Designing a nanobody against an acyl dehydratase

The target, an acyl dehydratase from Pseudomonadota: MATLEEIYHTCLYWDELEVGTEFSTAGRTITEADVVGFAGLTADFNRAHVDEEFAQQGPFGKRIAHGLLVASISVGLATRSMVHQLIETTQIAVMENTIKFVKPTLIGDTIHVDISVIEKRETSNPKRGVTIFRRLTKNQKGETLIDSRVVYLMKTRSITECLS

The starting nanobody: QVQLQESGGGLVQPGGSLTLSCAASGYTSDIGVVGWFRQAPGKENEGVAAIFRYVNITTYADSVKGRFTISRDNAKDTVYLRMNSLKPEDTAIYYCASIPEEAVRRGLFEYWGQGTQVTVSS

Here is the predicted structure of the unmutated complex.
């Protein structure tokens, strides 16, 4: 009998995510190619991101990555985590993402994201609930670069399906 | 990268109990799921039980439900299989294996232990 099939089809509903659940993502190095590509995609050519001579005279001594580039990569890292894979089919929508940029990200930094469930709320529709994640993007030194709060709307498990 | 080592196997009488341990070492932060498998002589490898690292989800083969319990101690990077009401047909080499955290949707156990023998006979 295929325990693999049970694992492959496992999903989490709102009911099963507990406040205090903590998990982390894999690492990802921020490269010059990322920064140049994001500038081209978005037309955000602020000199702090694209002009090394200018940036060397700035407060950080070198070019810095766009905050939104790093936030976007952080979302990608989160979606590849096990917990987010388990909710892929039960999430309905991301309702809010509140992003605080705490420290700049330098080209060459390796980031990962520490994620926790900080709050759950019932809604007026008993088939849906709200889960709030806190995501801390950290560099290779353990410093927080981005602190975000992400609000998900999720399906609840049917009462008639008492699943483990 | 991840190394798994089983222990706790042995000879036990029908109806008896035994607890297997699976200790993980190396890059243990990459572990998403740990599973137990068994292979009896002349038979194919079969999944017995699995446990998810960060959430309270376990799965069991029908043949062991109610008799076997899988549990984990994340501080020790160890997963346990408590086997009760053992039957001769539970005789097998038991292996632990793990799925990397990012690979849960592929369901592939990429790291395997060496196995520990469980023999149930009178």
């Amino acid at each position: 009998m295929a325990t693999l099939e049970e694992i492959y089809h496992t999903c989490l509903y709102w009911d099963e995510l507990e406040v205090g659940t903590e998990f982390s993502t894999a690492g990802r190095t921020i490269t010059e190619a990322d920064v140049v590509g994001f500038a081209g995609l978005t037309a955000d050519f602020n000199r702090a991101h694209v002009d090394e001579e200018f940036a060397q005279q700035g407060p950080f001594g070198k070019r810095i990555a766009h905050g939104l580039l790093v936030a976007s990569i952080s979302v990608g890292l989160a979606t590849r985590s096990m917990v987010h894979q388990l909710i892929e089919t039960t999430q309905i929508a991301v309702m809010e993402n509140t992003i605080k940029f705490v420290k700049p990200t330098l080209i060459g930094d390796t980031i990962h994201v520490d994620i926790s469930v900080i709050e759950k709320r019932e809604t007026s529709n008993p088939k849906r609930g709200v889960t709030i994640f806190r995501r801390l993007t950290k560099n290779q030194k353990g410093e927080t670069l981005i602190d975000s709060r992400v609000v998900y709307l999720m399906k609840t498990r049917s009462i008639t399906e008492c699943l483990s | 990268q991840v190394q798994l080592q089983e222990s706790g196997g042995g000879l036990v009488q029908p109806g008896g109990s035994l607890t297997l341990s699976c200790a993980a070492s190396g890059y243990t932060s990459d572990i998403g799921v740990v599973g137990w498998f068994r292979q009896a002589p002349g038979k194919e490898n079969e999944g017995v039980a699995a446990i998810f690292r960060y959430v309270n989800i376990t799965t069991y083969a029908d043949s062991v439900k109610g008799r076997f319990t899988i549990s984990r101690d994340n501080a020790k990077d160890t997963v346990y299989l408590r086997m009760n009401s053992l039957k001769p047909e539970d005789t097998a080499i038991y292996y632990c294996a793990s799925i990397p955290e990012e690979a849960v949707r592929r369901g592939l156990f990429e790291y395997w232990g060496q196995g520990t023998q469980v023999t149930v006979s009178s």

The site combines the target's N-terminal stretch, including Ile7, Thr10 and Leu12, with a helical patch around Met82, Gln85 and Leu86. The binder meets it mainly through its CDR2 and CDR3 loops. Numbering is sequential along each chain, not by an antibody scheme. Nothing here is measured in a laboratory: all structures and outcomes are computed. Each candidate is built on the running best and compared with it.

What does Ile57→Arg do in CDR2? Prediction: the candidate is less likely to bind. Isoleucine rests against the target's Thr10 and Leu12. Arginine keeps Leu12, hydrogen-bonds to the Cys11 backbone and forms a salt bridge with Glu16. However, the binder shifts, and its Val33, Ala50 and Phe52 all leave the target's Ile7, a loss that may outweigh the polar gains.

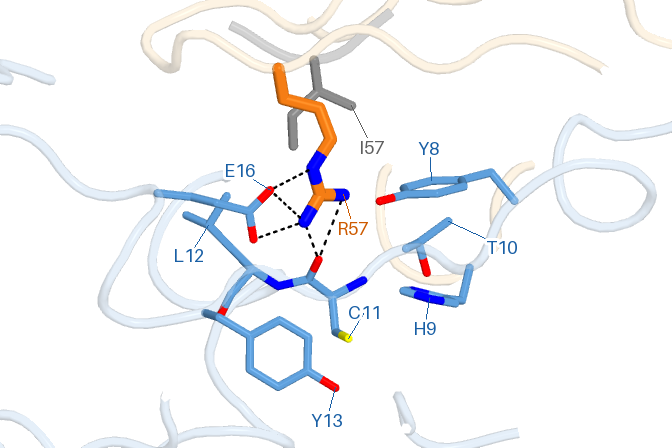
Ile57→Arg near the target's Cys11, Leu12 and Glu16, with the old side chain gray, the new one orange and target residues blue. Throughout, dashed lines are the polar contacts of just the one model drawn; the description keeps to bonds found in a majority of the models.

How does Val33→Met fare in CDR1? Prediction: binding becomes far less likely. Valine sits against the target's Ile7, while with methionine the model cannot place the binder reliably. The longer side chain may not fit.

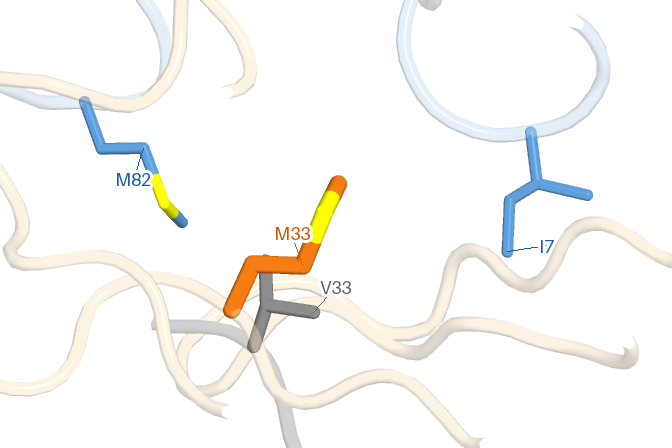
Val33→Met with the target's Ile7 and Met82.

What about Phe52→Tyr + Ile57→Arg + Glu101→Gln + Ala103→Tyr? Prediction: this candidate is more likely to bind and becomes the running best. In CDR2, Tyr52 keeps the target's Met82 and Leu86, trades Ile7 and Thr10 for Tyr8, and hydrogen-bonds to the His9 backbone. Arg57 bonds to the backbone of target His9 and Cys11 and pairs with Glu16. In CDR3, Gln101 stays on the target's Met82 and adds a backbone hydrogen bond to Gln85, while Tyr103 finds no lasting partner. The binder shifts, bringing its framework Phe37 onto the target's Ile7. No single substitution earns the credit, but Arg57 evidently fares differently in company.

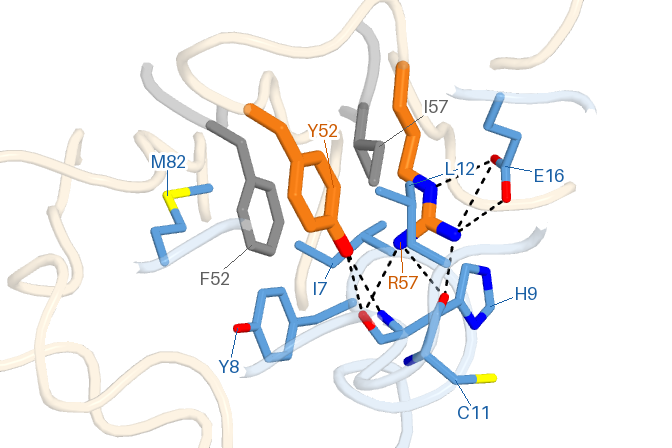
Phe52→Tyr and Ile57→Arg with the target's Tyr8, His9, Cys11, Glu16 and Met82.

What follows from Val55→Thr in CDR2? Prediction: the model rates binding far less likely. Valine lies against the target's Leu12, whereas threonine only grazes Leu12 and Glu16. The two are similar in size, so the likely problem is a hydroxyl where a hydrophobic neighbor favors a methyl group.

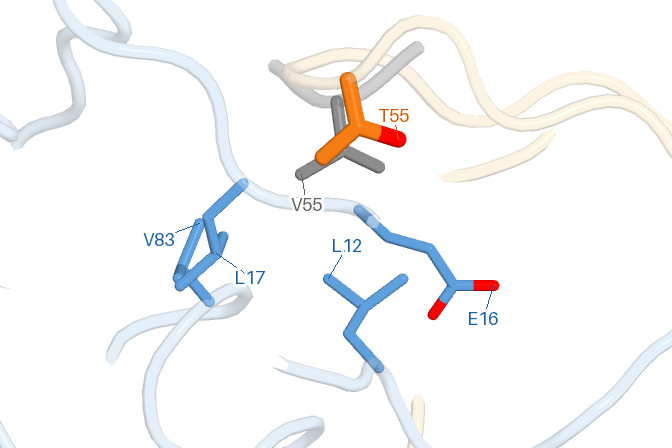
Val55→Thr with the target's Leu12, Glu16, Leu17 and Val83.

How does the model judge Val33→Gln + Arg53→Asp + Glu102→Met + Phe109→Ala? Prediction: the candidate is much less likely to bind. In the running best, Val33, Arg53 and Phe109 touch the target's Tyr8, Met82 and Leu4 respectively, and Glu102 brushes Arg80 and Gln85. No dependable complex emerges afterward, so the cause cannot be narrowed to one substitution.

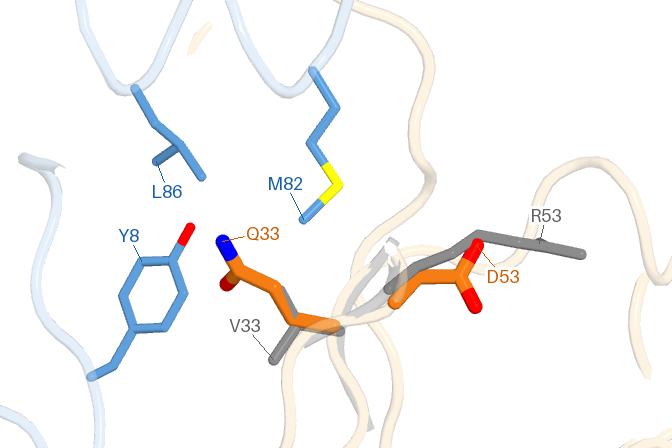
Val33→Gln and Arg53→Asp laid onto the earlier design's pose, with the target's Tyr8, Met82 and Leu86.

What happens with Tyr54→Phe in CDR2? Prediction: binding is about as likely as before, and the running best stays. The ring loses the target's Val83 but still meets Phe23 and Met82, suggesting that the hydroxyl adds little.

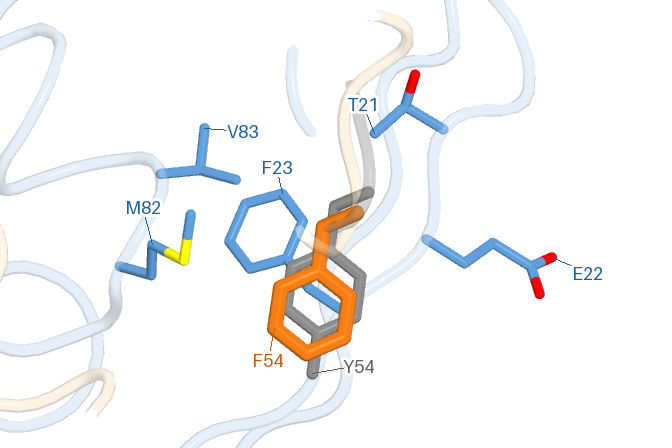
Tyr54→Phe with the target's Phe23, Met82 and Val83.

And Thr59→Gln, also in CDR2? Prediction: the chance of binding falls. Threonine both touches the target's Ile7 and hydrogen-bonds to its backbone. Glutamine contacts Glu6 and Ile7 without that bond, and the binder's Phe37 leaves the target's Met1 and Ile7. Being polar seems insufficient here, as the donor must also sit at the right distance.

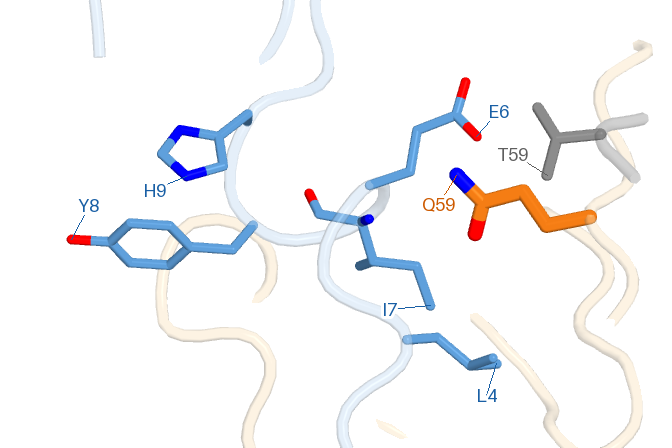
Thr59→Gln with the target's Glu6, Ile7 and His9.

What does Gly32→Ser bring to CDR1? Prediction: the likelihood of binding is essentially unchanged, so glycine stays. Serine turns a glancing contact with the target's Met82 into a fuller one, but the binder's Gln101 loses its own contact there. The changes may simply cancel.

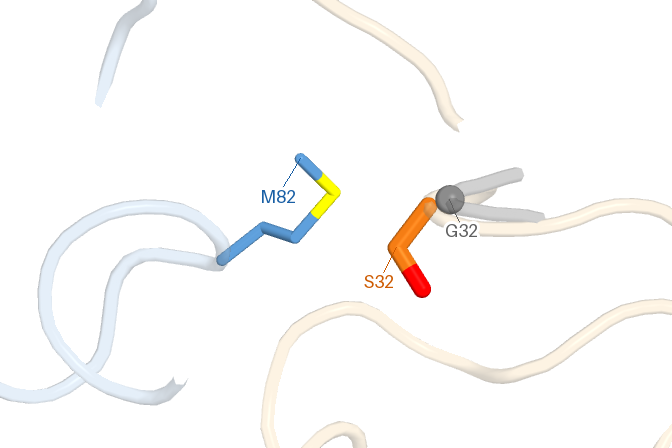
Gly32→Ser beside the target's Met82.

Where does Gln101→Asn lead? Prediction: it leaves the binder less likely to bind. The shorter amide keeps both the contact with the target's Met82 and the backbone hydrogen bond to Gln85. The binder's Phe37 loses the target's Met1, but the local contacts do not explain the decline.

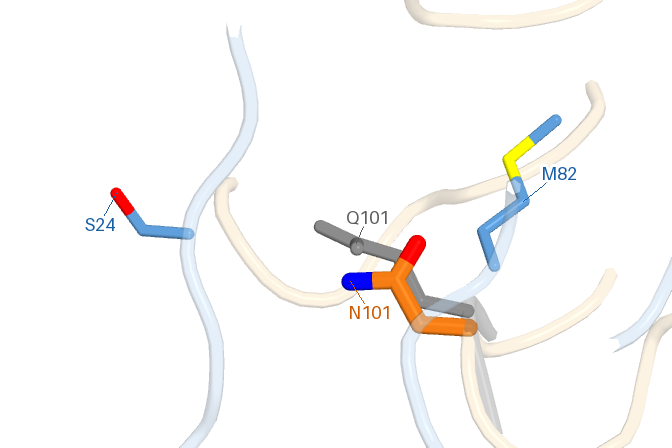
Gln101→Asn with the target's Ser24 and Met82.

What comes of Ser29→Phe + Val34→Met + Tyr52→Phe + Tyr103→Pro? Prediction: binding is far less likely, by the model. Of these positions, only Tyr52 steadily engages the target, and phenylalanine cannot make its hydrogen bond to the His9 backbone. Yet the other substitutions could distort the binder's loops or core, and with no trustworthy pose the possibilities cannot be separated.

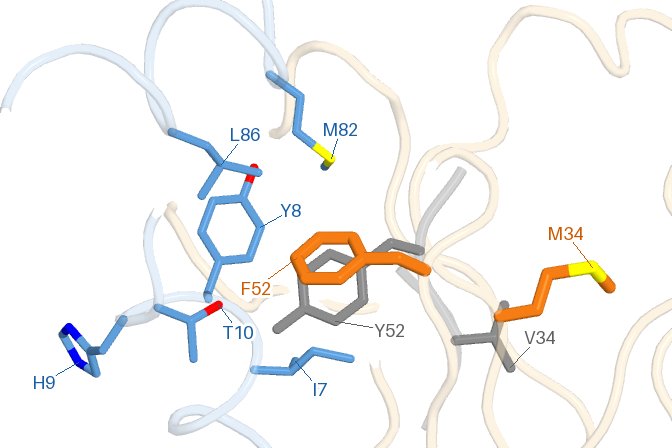
Tyr52→Phe and Val34→Met with the target's Tyr8, His9, Met82 and Leu86.

How does Gly32→Pro compare? Prediction: this candidate is less likely to bind. Like serine, proline makes fuller contact with the target's Met82 than glycine does. Elsewhere, the binder's Arg57 moves its hydrogen bond from the target's His9 backbone to that residue's side chain, and Phe37 loses target Met1. Proline's rigid ring may strain CDR1 in a way serine does not.

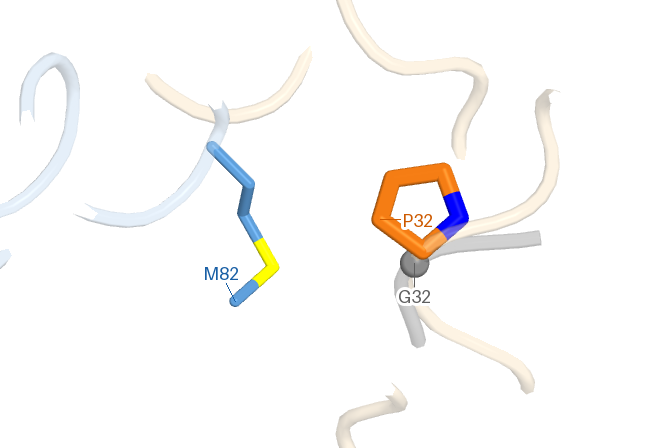
Gly32→Pro beside the target's Met82.

What is the effect of Val55→Ile? Prediction: binding becomes more likely, and the substitution joins the running best. Isoleucine meets the target's Leu12 just as valine does, and the binder's Glu102 regains a backbone hydrogen bond to target Gln85. Taken with the threonine result, this suggests that Leu12 favors a nonpolar neighbor and leaves room for an extra carbon.

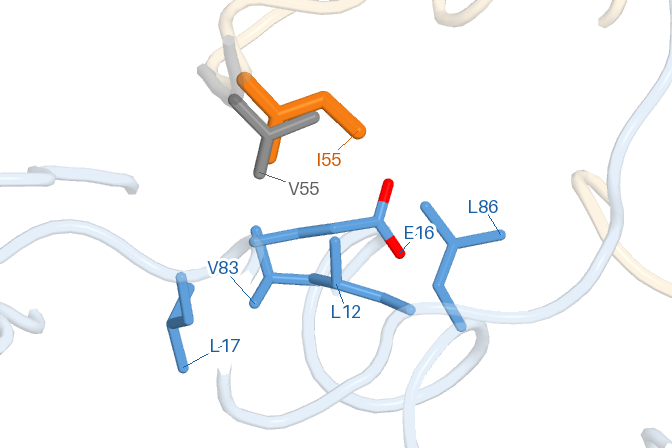
Val55→Ile with the target's Leu12, Leu17, Val83 and Leu86.

What of Ile55→Arg + Arg57→Lys + Thr59→Val + Tyr103→His? Prediction: the likelihood of binding drops sharply. The substitutions put a charge at the position facing the target's Leu12, replace the guanidinium that bonds to His9, Cys11 and Glu16, and remove the hydroxyl that bonds to Ile7. Tyr103 has only marginal contacts to lose. The model settles on no convincing arrangement, so any of these could contribute.

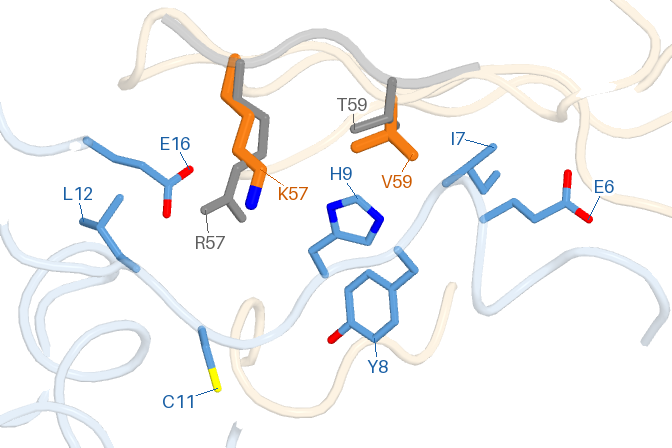
Thr59→Val and Arg57→Lys laid onto the earlier design's pose, with the target's Ile7, His9, Cys11 and Glu16.

How does Gly32→Pro + Tyr54→Gly + Asn56→His + Arg105→Leu turn out? Prediction: the model finds it less likely to bind. Pro32 touches the target's Met82, and His56 hydrogen-bonds to Glu18, which asparagine only brushes. Gly54 gives up the ring's contacts with target Phe23 and Met82. In CDR3, Leu105 keeps the target's Gln85 but loses arginine's hydrogen bond to the Thr10 backbone and its salt bridge with Glu88. The losses appear to outweigh the gains, though none is isolated.

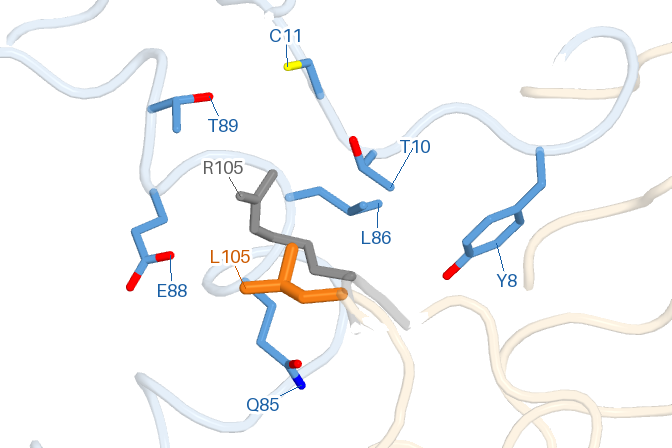
Arg105→Leu with the target's Thr10, Gln85 and Glu88.

And Arg105→Thr on its own? Prediction: the candidate is more likely to bind and takes over as the running best. Threonine also gives up the bonds to the target's Thr10 and Glu88, but it nestles against Thr10, Gln85 and Leu86. The binder's backbone at positions 105 and 106 now hydrogen-bonds to the target's Tyr8. A compact residue seems to let CDR3 sit closer, which may be worth more than a salt bridge.

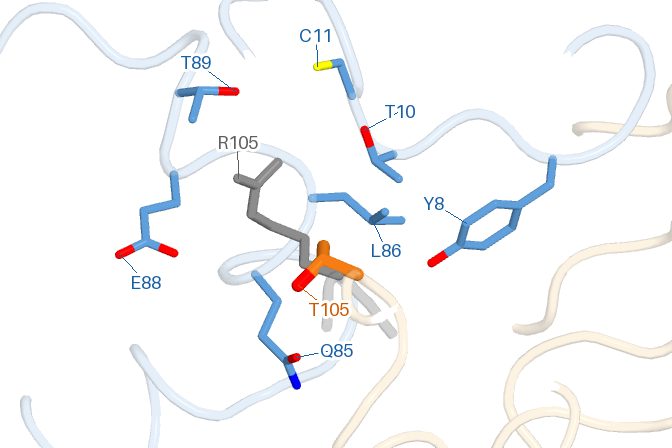
Arg105→Thr with the target's Tyr8, Thr10, Gln85, Leu86 and Glu88.

What does Thr59→Val do alone? Prediction: it makes binding far less likely. Valine has nearly threonine's shape and still touches the target's Ile7, but it loses the hydrogen bond to that backbone and the contact with His9. The binder's framework residues Phe37 and Glu44 also lose contacts with the target's N-terminus. Glutamine lacks the same bond, so both results point to threonine's hydroxyl as an anchor.

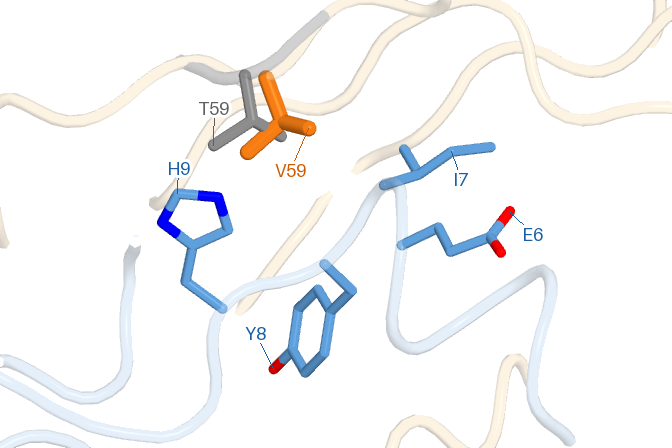
Thr59→Val with the target's Glu6, Ile7, Tyr8 and His9.

What is the result of Thr59→Phe + Gln101→His + Glu102→Tyr + Thr105→Tyr? Prediction: this candidate is much less likely to bind. Rings replace the threonines that meet the target's Ile7 and Tyr8, along with the CDR3 residues whose backbones bond to target Gln85. The model offers no credible complex. Crowding and the missing hydroxyl at position 59 are both plausible causes.

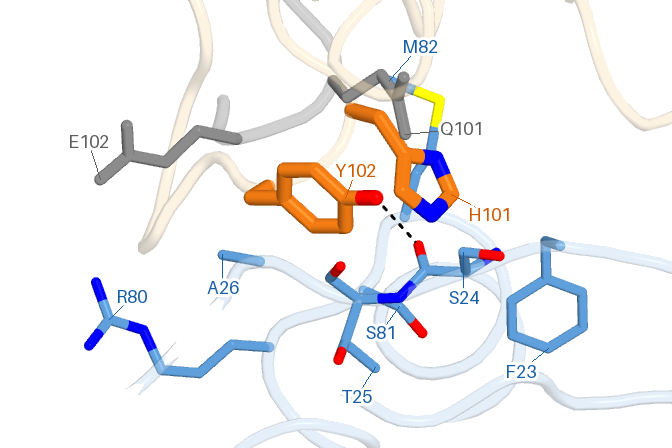
Gln101→His and Glu102→Tyr with the target's Phe23, Ser24, Arg80 and Met82.

What happens with Tyr52→Phe + Ile55→Val + Tyr103→Ala + Thr105→Arg? Prediction: binding becomes far less likely. Each substitution restores a starting residue. Phe52 lies against the target's Ile7, Thr10, Met82 and Leu86 but lacks tyrosine's hydrogen bonds to the Ile7 and His9 backbone. Arg105 bonds to the target's Tyr8 and Thr10 backbone but leaves Gln85, while positions 55 and 103 keep their partners. Framework contacts with target Ala2, Leu4 and Ile7 disappear. The retained Arg57 and Gln101 apparently cannot sustain the improvement by themselves.

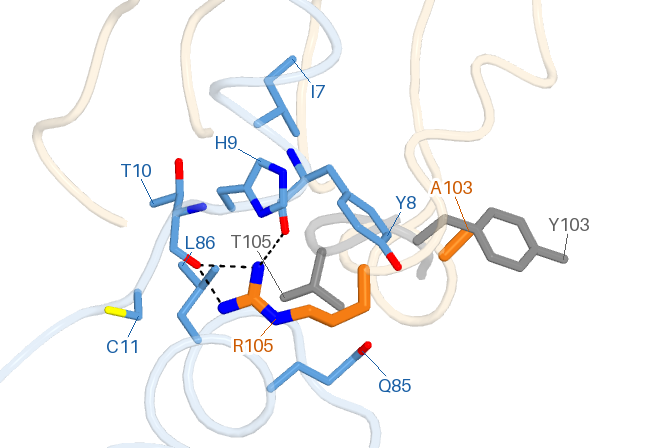
Thr105→Arg and Tyr103→Ala with the target's Tyr8, Thr10, Gln85 and Leu86.

The best design overall carries Phe52→Tyr + Val55→Ile + Ile57→Arg + Glu101→Gln + Ala103→Tyr + Arg105→Thr. By the model, it is far more likely to bind than the starting nanobody, and its interface is predicted with confidence.

Its sequence: QVQLQESGGGLVQPGGSLTLSCAASGYTSDIGVVGWFRQAPGKENEGVAAIYRYINRTTYADSVKGRFTISRDNAKDTVYLRMNSLKPEDTAIYYCASIPQEYVTRGLFEYWGQGTQVTVSS

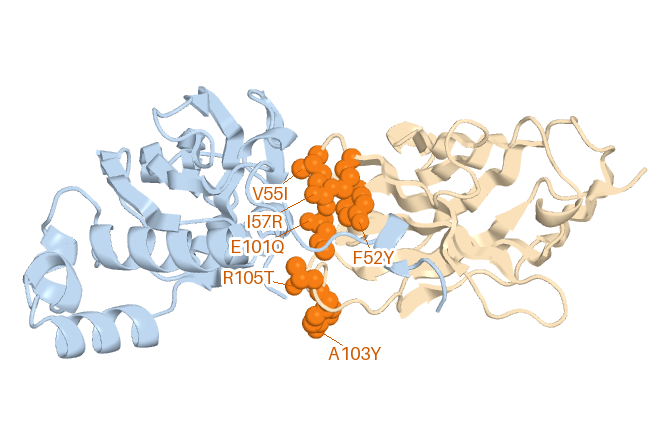
The whole final complex, with the target pale blue, the binder pale orange and side chains that differ from the start as orange spheres.

The predictions favor a binder whose CDR2 hydrogen-bonds to the target's backbone from Ile7 to Cys11. Thr59 has the clearest support, while Tyr52 and Arg57, which also pairs with the target's Glu16, help as part of a group. Beside them, the predictions favor nonpolar isoleucine at position 55 against the target's Leu12, and they accept either tyrosine or phenylalanine at 54 against Phe23 and Met82.

In CDR3, they favor glutamine over asparagine at 101 and compact threonine at 105, with the loop's backbone bonding to the target's Tyr8 and Gln85. The framework completes the modelled interface, with the binder's Phe37 and residues 44 to 47 holding the target's N-terminus.

The predictions argue against losing the hydroxyl at 59, adding one at 55, or placing proline at 32 or methionine at 33. They also caution against valuing a salt bridge above the fit around it.